Mutating a minibinder against a cupin barrel protein

The binder covers a surface of the Cupin 2 conserved barrel domain protein made largely of loops, where aromatic side chains lie among acidic residues and lysines.

Target sequence: MKISKLDDMFKGWFVGNFDPTLLKTNDVEVAVKSYKKGDYEEAHFHKIATEITVIVSGKVKMNGQTYVAGDIIVIEPNESTDFEALEESVNVVVKHPGANDDKYLVES

Starting minibinder, 75 residues: SRELRRKAQRAVRIIRRQIANVKDPRKKAEFTRKVNDLQGLFRVYEGDPVKARAVIESLERFATAVAEHLGSPTQ

In silico complex, binder last:
């Protein structure tokens, strides 16, 4: 049994083909992400991965819609999404499959 | 402070693990020099909370830059 801390992971990513990681794999990428009110991620999309976001706590805005604890958002390949934390929030993110260089910014 | 030191040490540790996966020897050496420089700069400014926090922010931006080089998640 090995013990680790989420704070020692890069941006909450703890499974996937990167370092640090607790399980090196191309099958999936998993993170637990903590946000402060006002944290923002620019509109982006993936060409390969399906991204699943679970709102564990707090309140967020994605693509103009507000989501709260218990909501699960699935973003398909080639769908764009932005992100804003409207209050202190915690999310789980799962991407399947794992893919390097699969994040593309959307120019406005 | 003790908290700022822990944050800087954690950031440096993450960057060094990332650098271990850099395949291009010239980039690996370049990134190693930069993390070493930033670590040294933190030690110089450790007694000044404003400057120490600024160095921690630089470490975090550098970790993102290394992740971008590797094609790993940056957010």
């Amino acid at each position: 049994m090995k013990i680790s801390k989420l704070d020692d992971m890069f941006k909450g990513w703890f499974v996937g083909n990167f370092d640090p990681t607790l399980l090196k794999t191309n099958d999936v990428e998993v993170a637990v992400k903590s946000y402060k009110k006002g944290d923002y991620e620019e509109a982006h999309f993936h060409k390969i991965a399906t991204e699943i976001t679970v709102i564990v706590s707090g309140k967020v805005k994605m693509n103009g819609q507000t989501y709260v604890a218990g909501d699960i958002i699935v973003i398909e390949p080639n769908e764009s999404t932005d992100f804003e934390a409207l209050e202190e929030s915690v999310n789980v993110v799962v991407k399947h499959p794992g893919a390097n260089d699969d994040k593309y910014l959307v120019e406005s | 402070s003790r908290e700022l030191r822990r944050k800087a040490q954690r950031a440096v540790r993450i960057i060094r693990r990332q650098i271990a996966n850099v395949k291009d020897p010239r980039k690996k050496a370049e990134f190693t020099r930069k993390v070493n420089d930033l670590q040294g700069l933190f030690r110089v400014y450790e007694g000044d909370p404003v400057k120490a926090r600024a160095v921690i922010e630089s470490l975090e931006r550098f970790a993102t830059a290394v992740a971008e080089h590797l094609g790993s998640p940056t957010q």

All structures and effects on binding described here are computed, not measured. Mutations always refer to the binder, and each round is compared with the baseline, the best design so far.

1. Problem: What does R17A+Q75N do? Solution: It is predicted to be helpful and becomes the baseline. In helix 1, Ala17 keeps arginine's contact with target Pro20 and adds target Asp19. In the tail, Asn75, like glutamine, makes backbone hydrogen bonds to target Trp13 and Lys33 and rests against target Glu41. Shorter side chains may fit more easily, but neither mutation is tested alone.

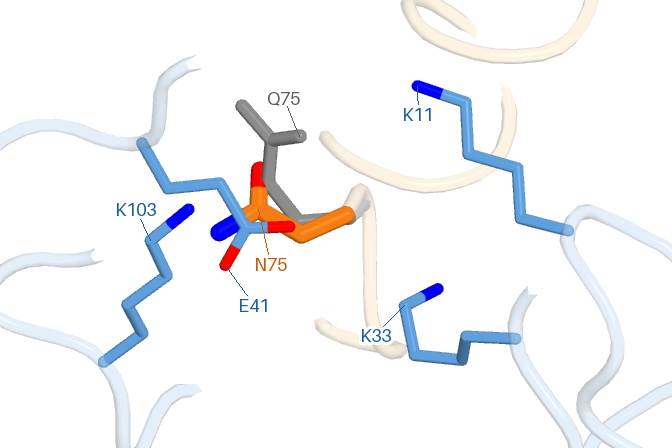
Q75N, with the old side chain gray, the new one orange, and target Lys11, Lys33, Glu41 and Lys103 blue. In every panel, a dashed line is a polar contact in that particular model; the discussion ignores those that don't recur across predictions.

2. Problem: How does E68K+N75H fare? Solution: It is predicted to bind worse. Position 68, in helix 3, only grazes target Asp101 either way. His75 keeps the tail's contacts and adds a hydrogen bond to target Lys103, so the contacts do not explain the decline.

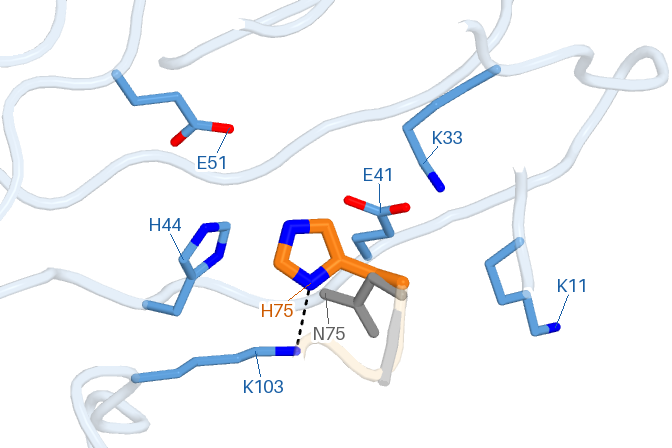
N75H beside target Lys33, Glu41, His44 and Lys103.

3. Problem: What follows from A17M+L70A? Solution: The pair is predicted to be very harmful. Met17 touches target Pro20 but loses target Asp19, while position 70 still only brushes target Asn100. Binder Asn21 loses its hydrogen bond to target Lys24, although binder Asn75 gains contact with target Lys103. Either mutation might shift how the helices sit.

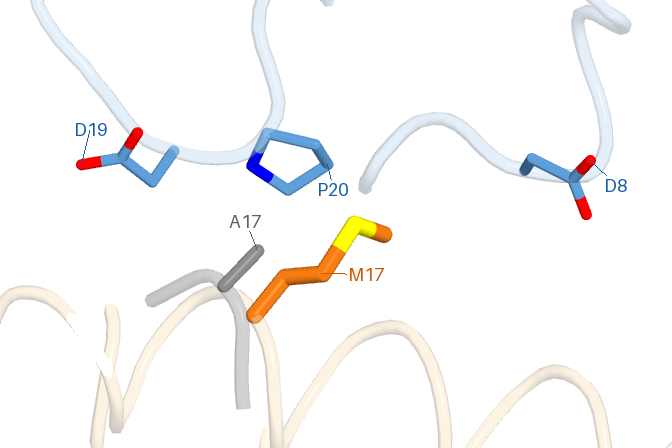
A17M near target Asp8, Asp19 and Pro20.

4. Problem: How does R10E+G71P compare? Solution: It is predicted to bind far worse, with no reliable placement on the target. In the baseline, Arg10 lies against target Asp7 and Asp8, and Gly71 shares a backbone hydrogen bond with target Asp101. Glutamate could repel the aspartates, and proline lacks a backbone amide hydrogen to donate.

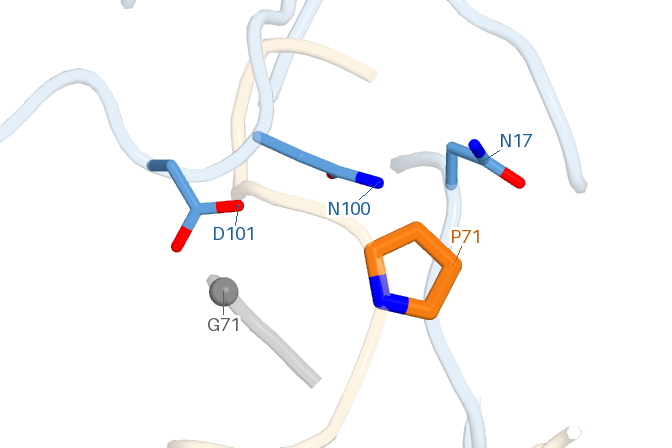
G71P laid onto the baseline pose, with target Asn17, Asn100 and Asp101.

5. Problem: What is the effect of R10Q+L70V? Solution: Much worse binding is predicted, and the binder's position becomes uncertain. Arg10 hydrogen-bonds to the backbone of target Asp7, and glutamine removes its positive charge beside that acidic patch. Leu70 hardly meets target Asn100, but valine, a poorer helix former, could unsettle helix 3.

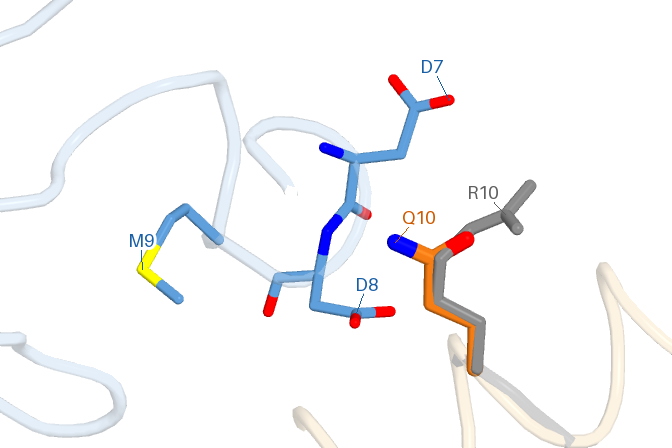
R10Q laid onto the baseline pose, with target Asp7, Asp8 and Met9.

6. Problem: What happens with N21K+T64D? Solution: It is predicted to be very harmful, leaving no trustworthy bound structure. Asn21, in helix 1, hydrogen-bonds to target Asp19 and Lys24, and a lysine there might repel the latter. Thr64 lightly touches target Phe10 and Lys11, so aspartate could bring an unwelcome charge near the aromatic ring.

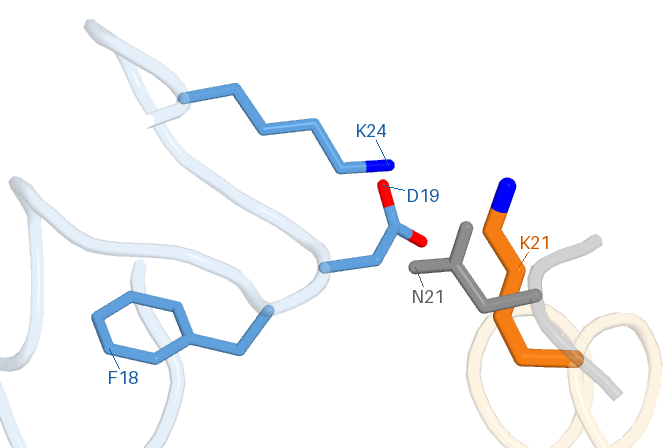
N21K near target Phe18, Asp19 and Lys24.

7. Problem: How does G71K+T74Y perform? Solution: This variant is predicted to bind far worse and cannot be placed with confidence. The baseline's Gly71 and Thr74 bond through their backbones to target Asp101 and Lys11, respectively. Larger side chains may disturb the loop shape those bonds need.

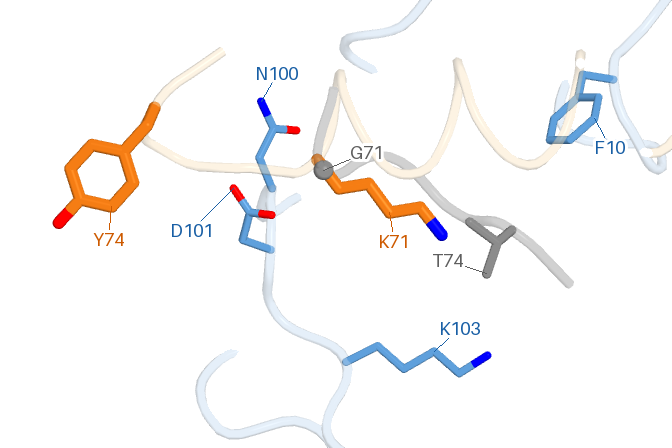
G71K+T74Y laid onto the baseline pose, with target Phe10, Asn100, Asp101 and Lys103.

8. Problem: What comes of A17R+Q18W? Solution: The mutations are predicted to be very harmful, and no dependable pose emerges. Ala17 sits against target Asp19 and Pro20, while Gln18 skims target Phe10 and Asp19. The starting design accommodates Arg17, so crowding by tryptophan is plausible, though not isolated.

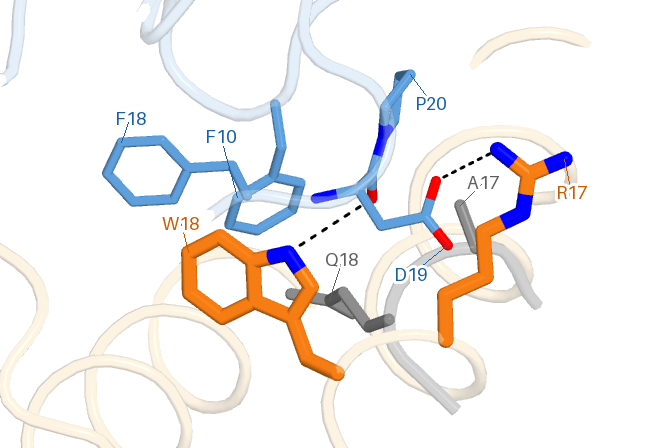
A17R+Q18W beside target Phe10, Phe18, Asp19 and Pro20.

9. Problem: Where does I14Y+N21E stand? Solution: It is predicted to bind much worse, with its docking unresolved. Ile14, in helix 1, nestles among target Asp8, Phe10 and Pro20, where tyrosine may be too large. Glu21 would put a negative charge by target Asp19, asparagine's hydrogen-bond partner.

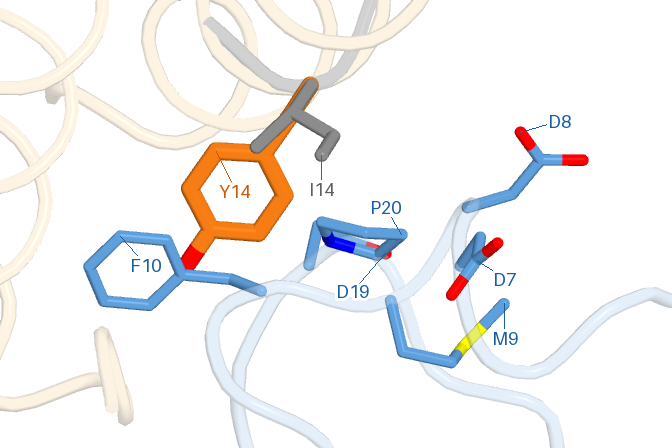
I14Y laid onto the baseline pose, with target Asp8, Phe10 and Pro20.

10. Problem: What does A63M+N75R do? Solution: The prediction is far worse binding, without a credible arrangement of the complex. Ala63, in helix 3, lies against target Phe10, perhaps leaving little room for methionine. Arginine could pair with target Glu41, but might instead displace the tail's backbone from target Trp13 and Lys33.

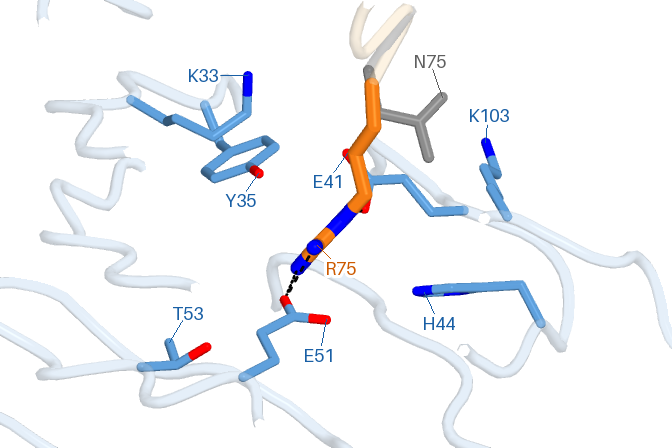
N75R among target Lys33, Glu41, His44 and Glu51.

11. Problem: How does R10L+N21H fare? Solution: It is predicted to be very harmful, and its contacts are too uncertain to read. Leucine gives up arginine's charge beside target Asp7 and Asp8, while histidine may not reproduce asparagine's hydrogen bonds to target Asp19 and Lys24.

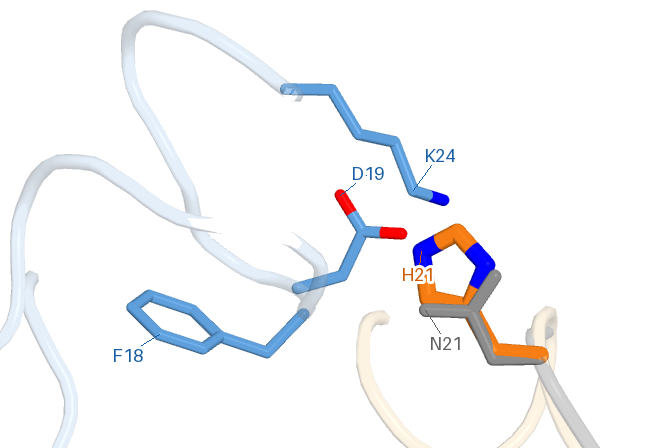
N21H laid onto the baseline pose, with target Phe18, Asp19 and Lys24.

12. Problem: What happens with F62L+S72W? Solution: It is predicted to bind far better and becomes the baseline. In the tail, Ser72 touches target Phe18, whereas Trp72 covers both target Phe18 and Asp19. Binder Thr74 gains a hydrogen bond to target Lys103, although binder Ala17 and Asn21 stop packing against target Asp19, and Asn21 loses its bond to target Lys24. Broader aromatic packing is a plausible cause. Position 62 makes no consistent target contact either way, but leucine could contribute through the binder's fold.

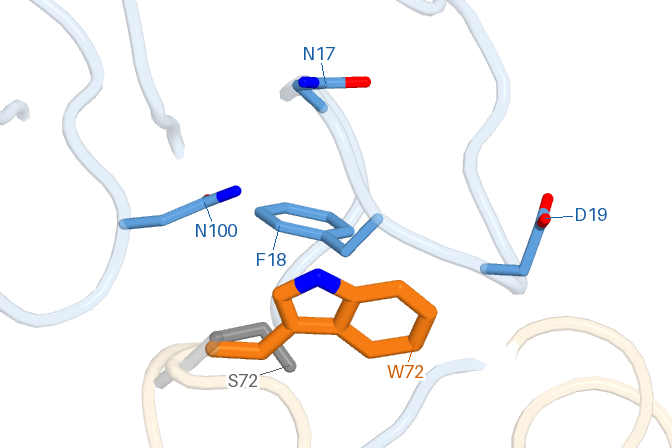
S72W beside target Asn17, Phe18, Asp19 and Asn100.

13. Problem: What follows from G71R+W72L? Solution: The pair is predicted to be very harmful, with no reliable pose. Leucine offers target Phe18 and Asp19 less surface than tryptophan, and arginine may disfavor the backbone shape that lets Gly71 bond to target Asp101.

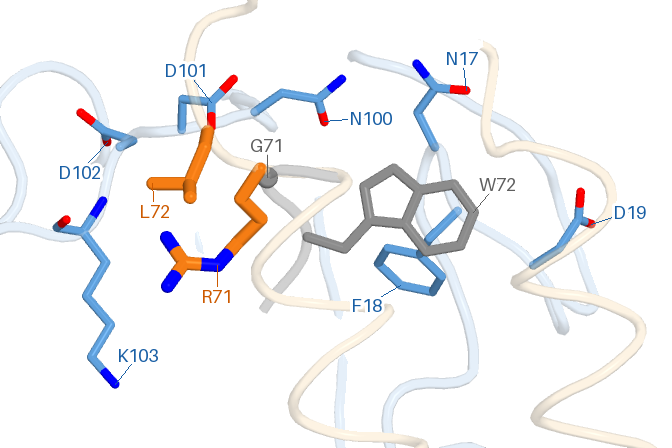
G71R+W72L laid onto the baseline pose, with target Phe18, Asp19 and Asp101.

14. Problem: How does A63G+N75H compare? Solution: Worse binding is predicted. Gly63 nearly loses alanine's contact with target Phe10, and glycine tends to loosen helices. The baseline's Asn75 now hydrogen-bonds to target Glu41 and Lys103, and histidine keeps only the second of these bonds. Binder Arg10 also loses contact with target Asp8, so several losses may add up.

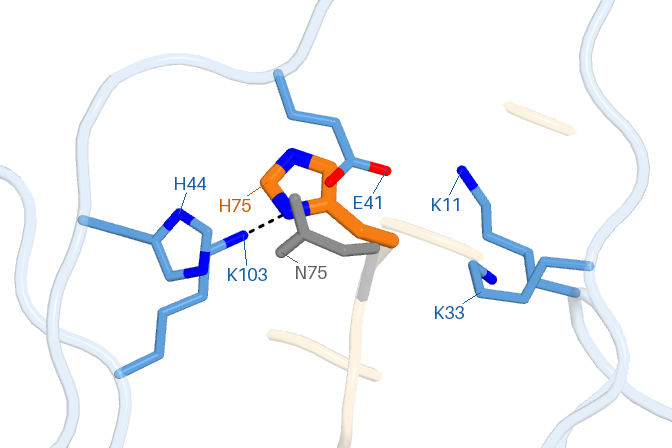
N75H near target Lys11, Lys33, Glu41 and Lys103.

15. Problem: What is the effect of R10E+N75Y? Solution: It is predicted to be harmful. Glu10 replaces arginine with a negative charge close to target Asp7 and Asp8. Tyr75 keeps the backbone bonds and packs more widely, trading hydrogen bonds to target Glu41 and Lys103 for ones to target His46 and Glu51. Repulsion may outweigh any benefit, but tyrosine's own effect is unknown.

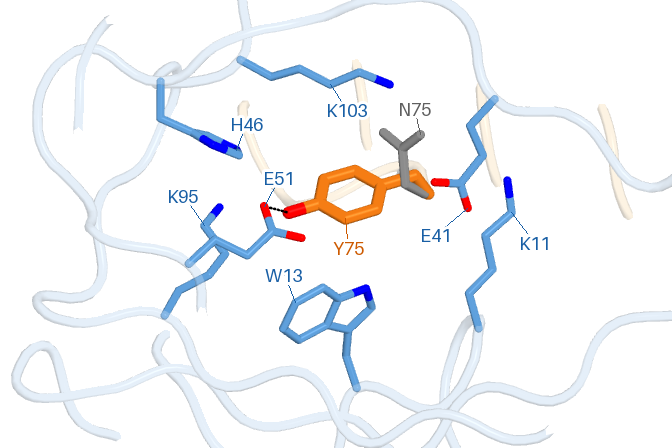
N75Y among target Trp13, Glu41, His46 and Glu51.

16. Problem: What comes of N21M+N75E? Solution: The variant is predicted to bind far worse. Met21 touches target Asp19 without asparagine's hydrogen bond. Glu75 forms a salt bridge with target Lys103 but sits near the like-charged target Glu41, and binder Thr74 loses its bond to that lysine. The new ion pair apparently fails to compensate.

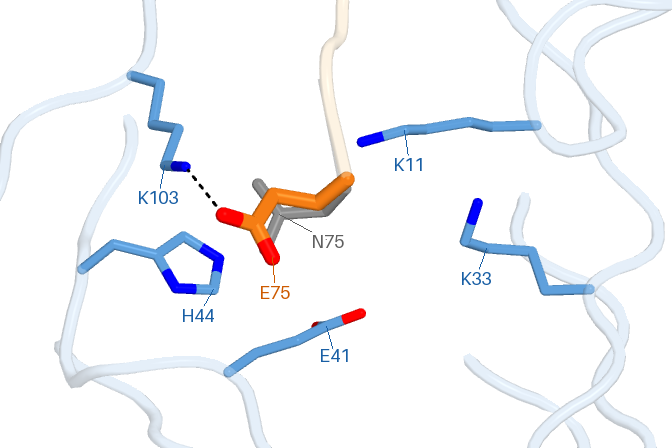
N75E beside target Lys33, Glu41 and Lys103.

17. Problem: How does R10K+I14H perform? Solution: It is predicted to be very harmful. Lys10 turns arginine's packing against target Asp7 and Asp8 into salt bridges, but binder Arg13 loses its own bridge to target Asp8. His14 keeps isoleucine's contacts with target Phe10 and Pro20 while losing target Asp8, and its polar ring may suit this largely nonpolar spot poorly.

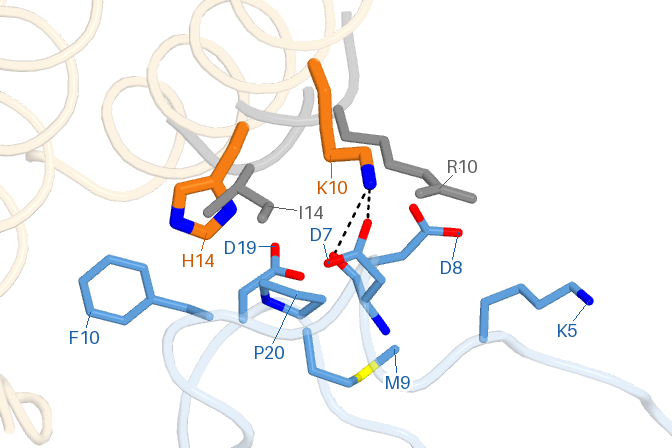
R10K+I14H near target Asp7, Asp8, Phe10 and Pro20.

The best design comes from round 12. It carries R17A+F62L+S72W+Q75N and is predicted to bind far better than the start, with a confidently modelled interface.

Final sequence: SRELRRKAQRAVRIIRAQIANVKDPRKKAEFTRKVNDLQGLFRVYEGDPVKARAVIESLERLATAVAEHLGWPTN

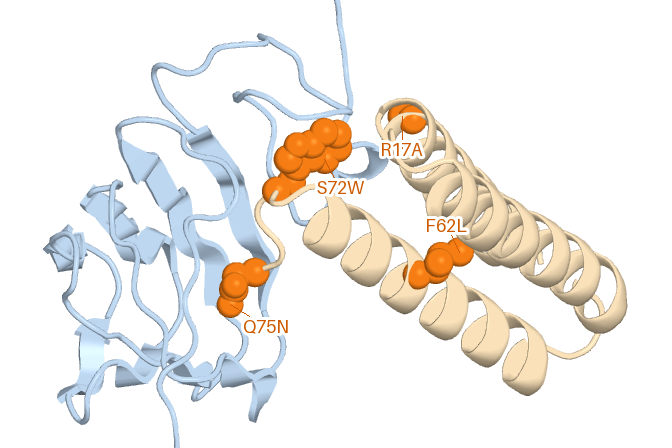
The final complex, with the target pale blue, the binder pale orange and the side chains that differ from the start as orange spheres.

What the target wants from each position is an inference, because the mutations come in pairs. On binder helix 1, the predictions favor Arg10 and Arg13 facing the acidic target Asp7 and Asp8, aliphatic Ile14 against target Phe10 and Pro20, a small Ala17, and Asn21 hydrogen-bonding to target Asp19. On helix 3, they favor compact Ala63 and Ala67 over target Phe10, with Thr64 bonding to target Lys11.

In the binder's tail, they favor Gly71 for its backbone bond to target Asp101, aromatic Trp72 on target Phe18 (together with binder Leu62), and Pro73 against target Trp13 and Phe18. Binder Thr74 and Asn75 anchor their backbones to target Lys11, Trp13 and Lys33, while offering neutral polar groups to target Glu41 and Lys103.

The predictions argue against acidic side chains at binder positions 10, 21 and 75, rings at 14, extra bulk at 17, 18 or 63, and replacing Gly71 or Asn21. Added contacts alone do not ensure better predicted binding.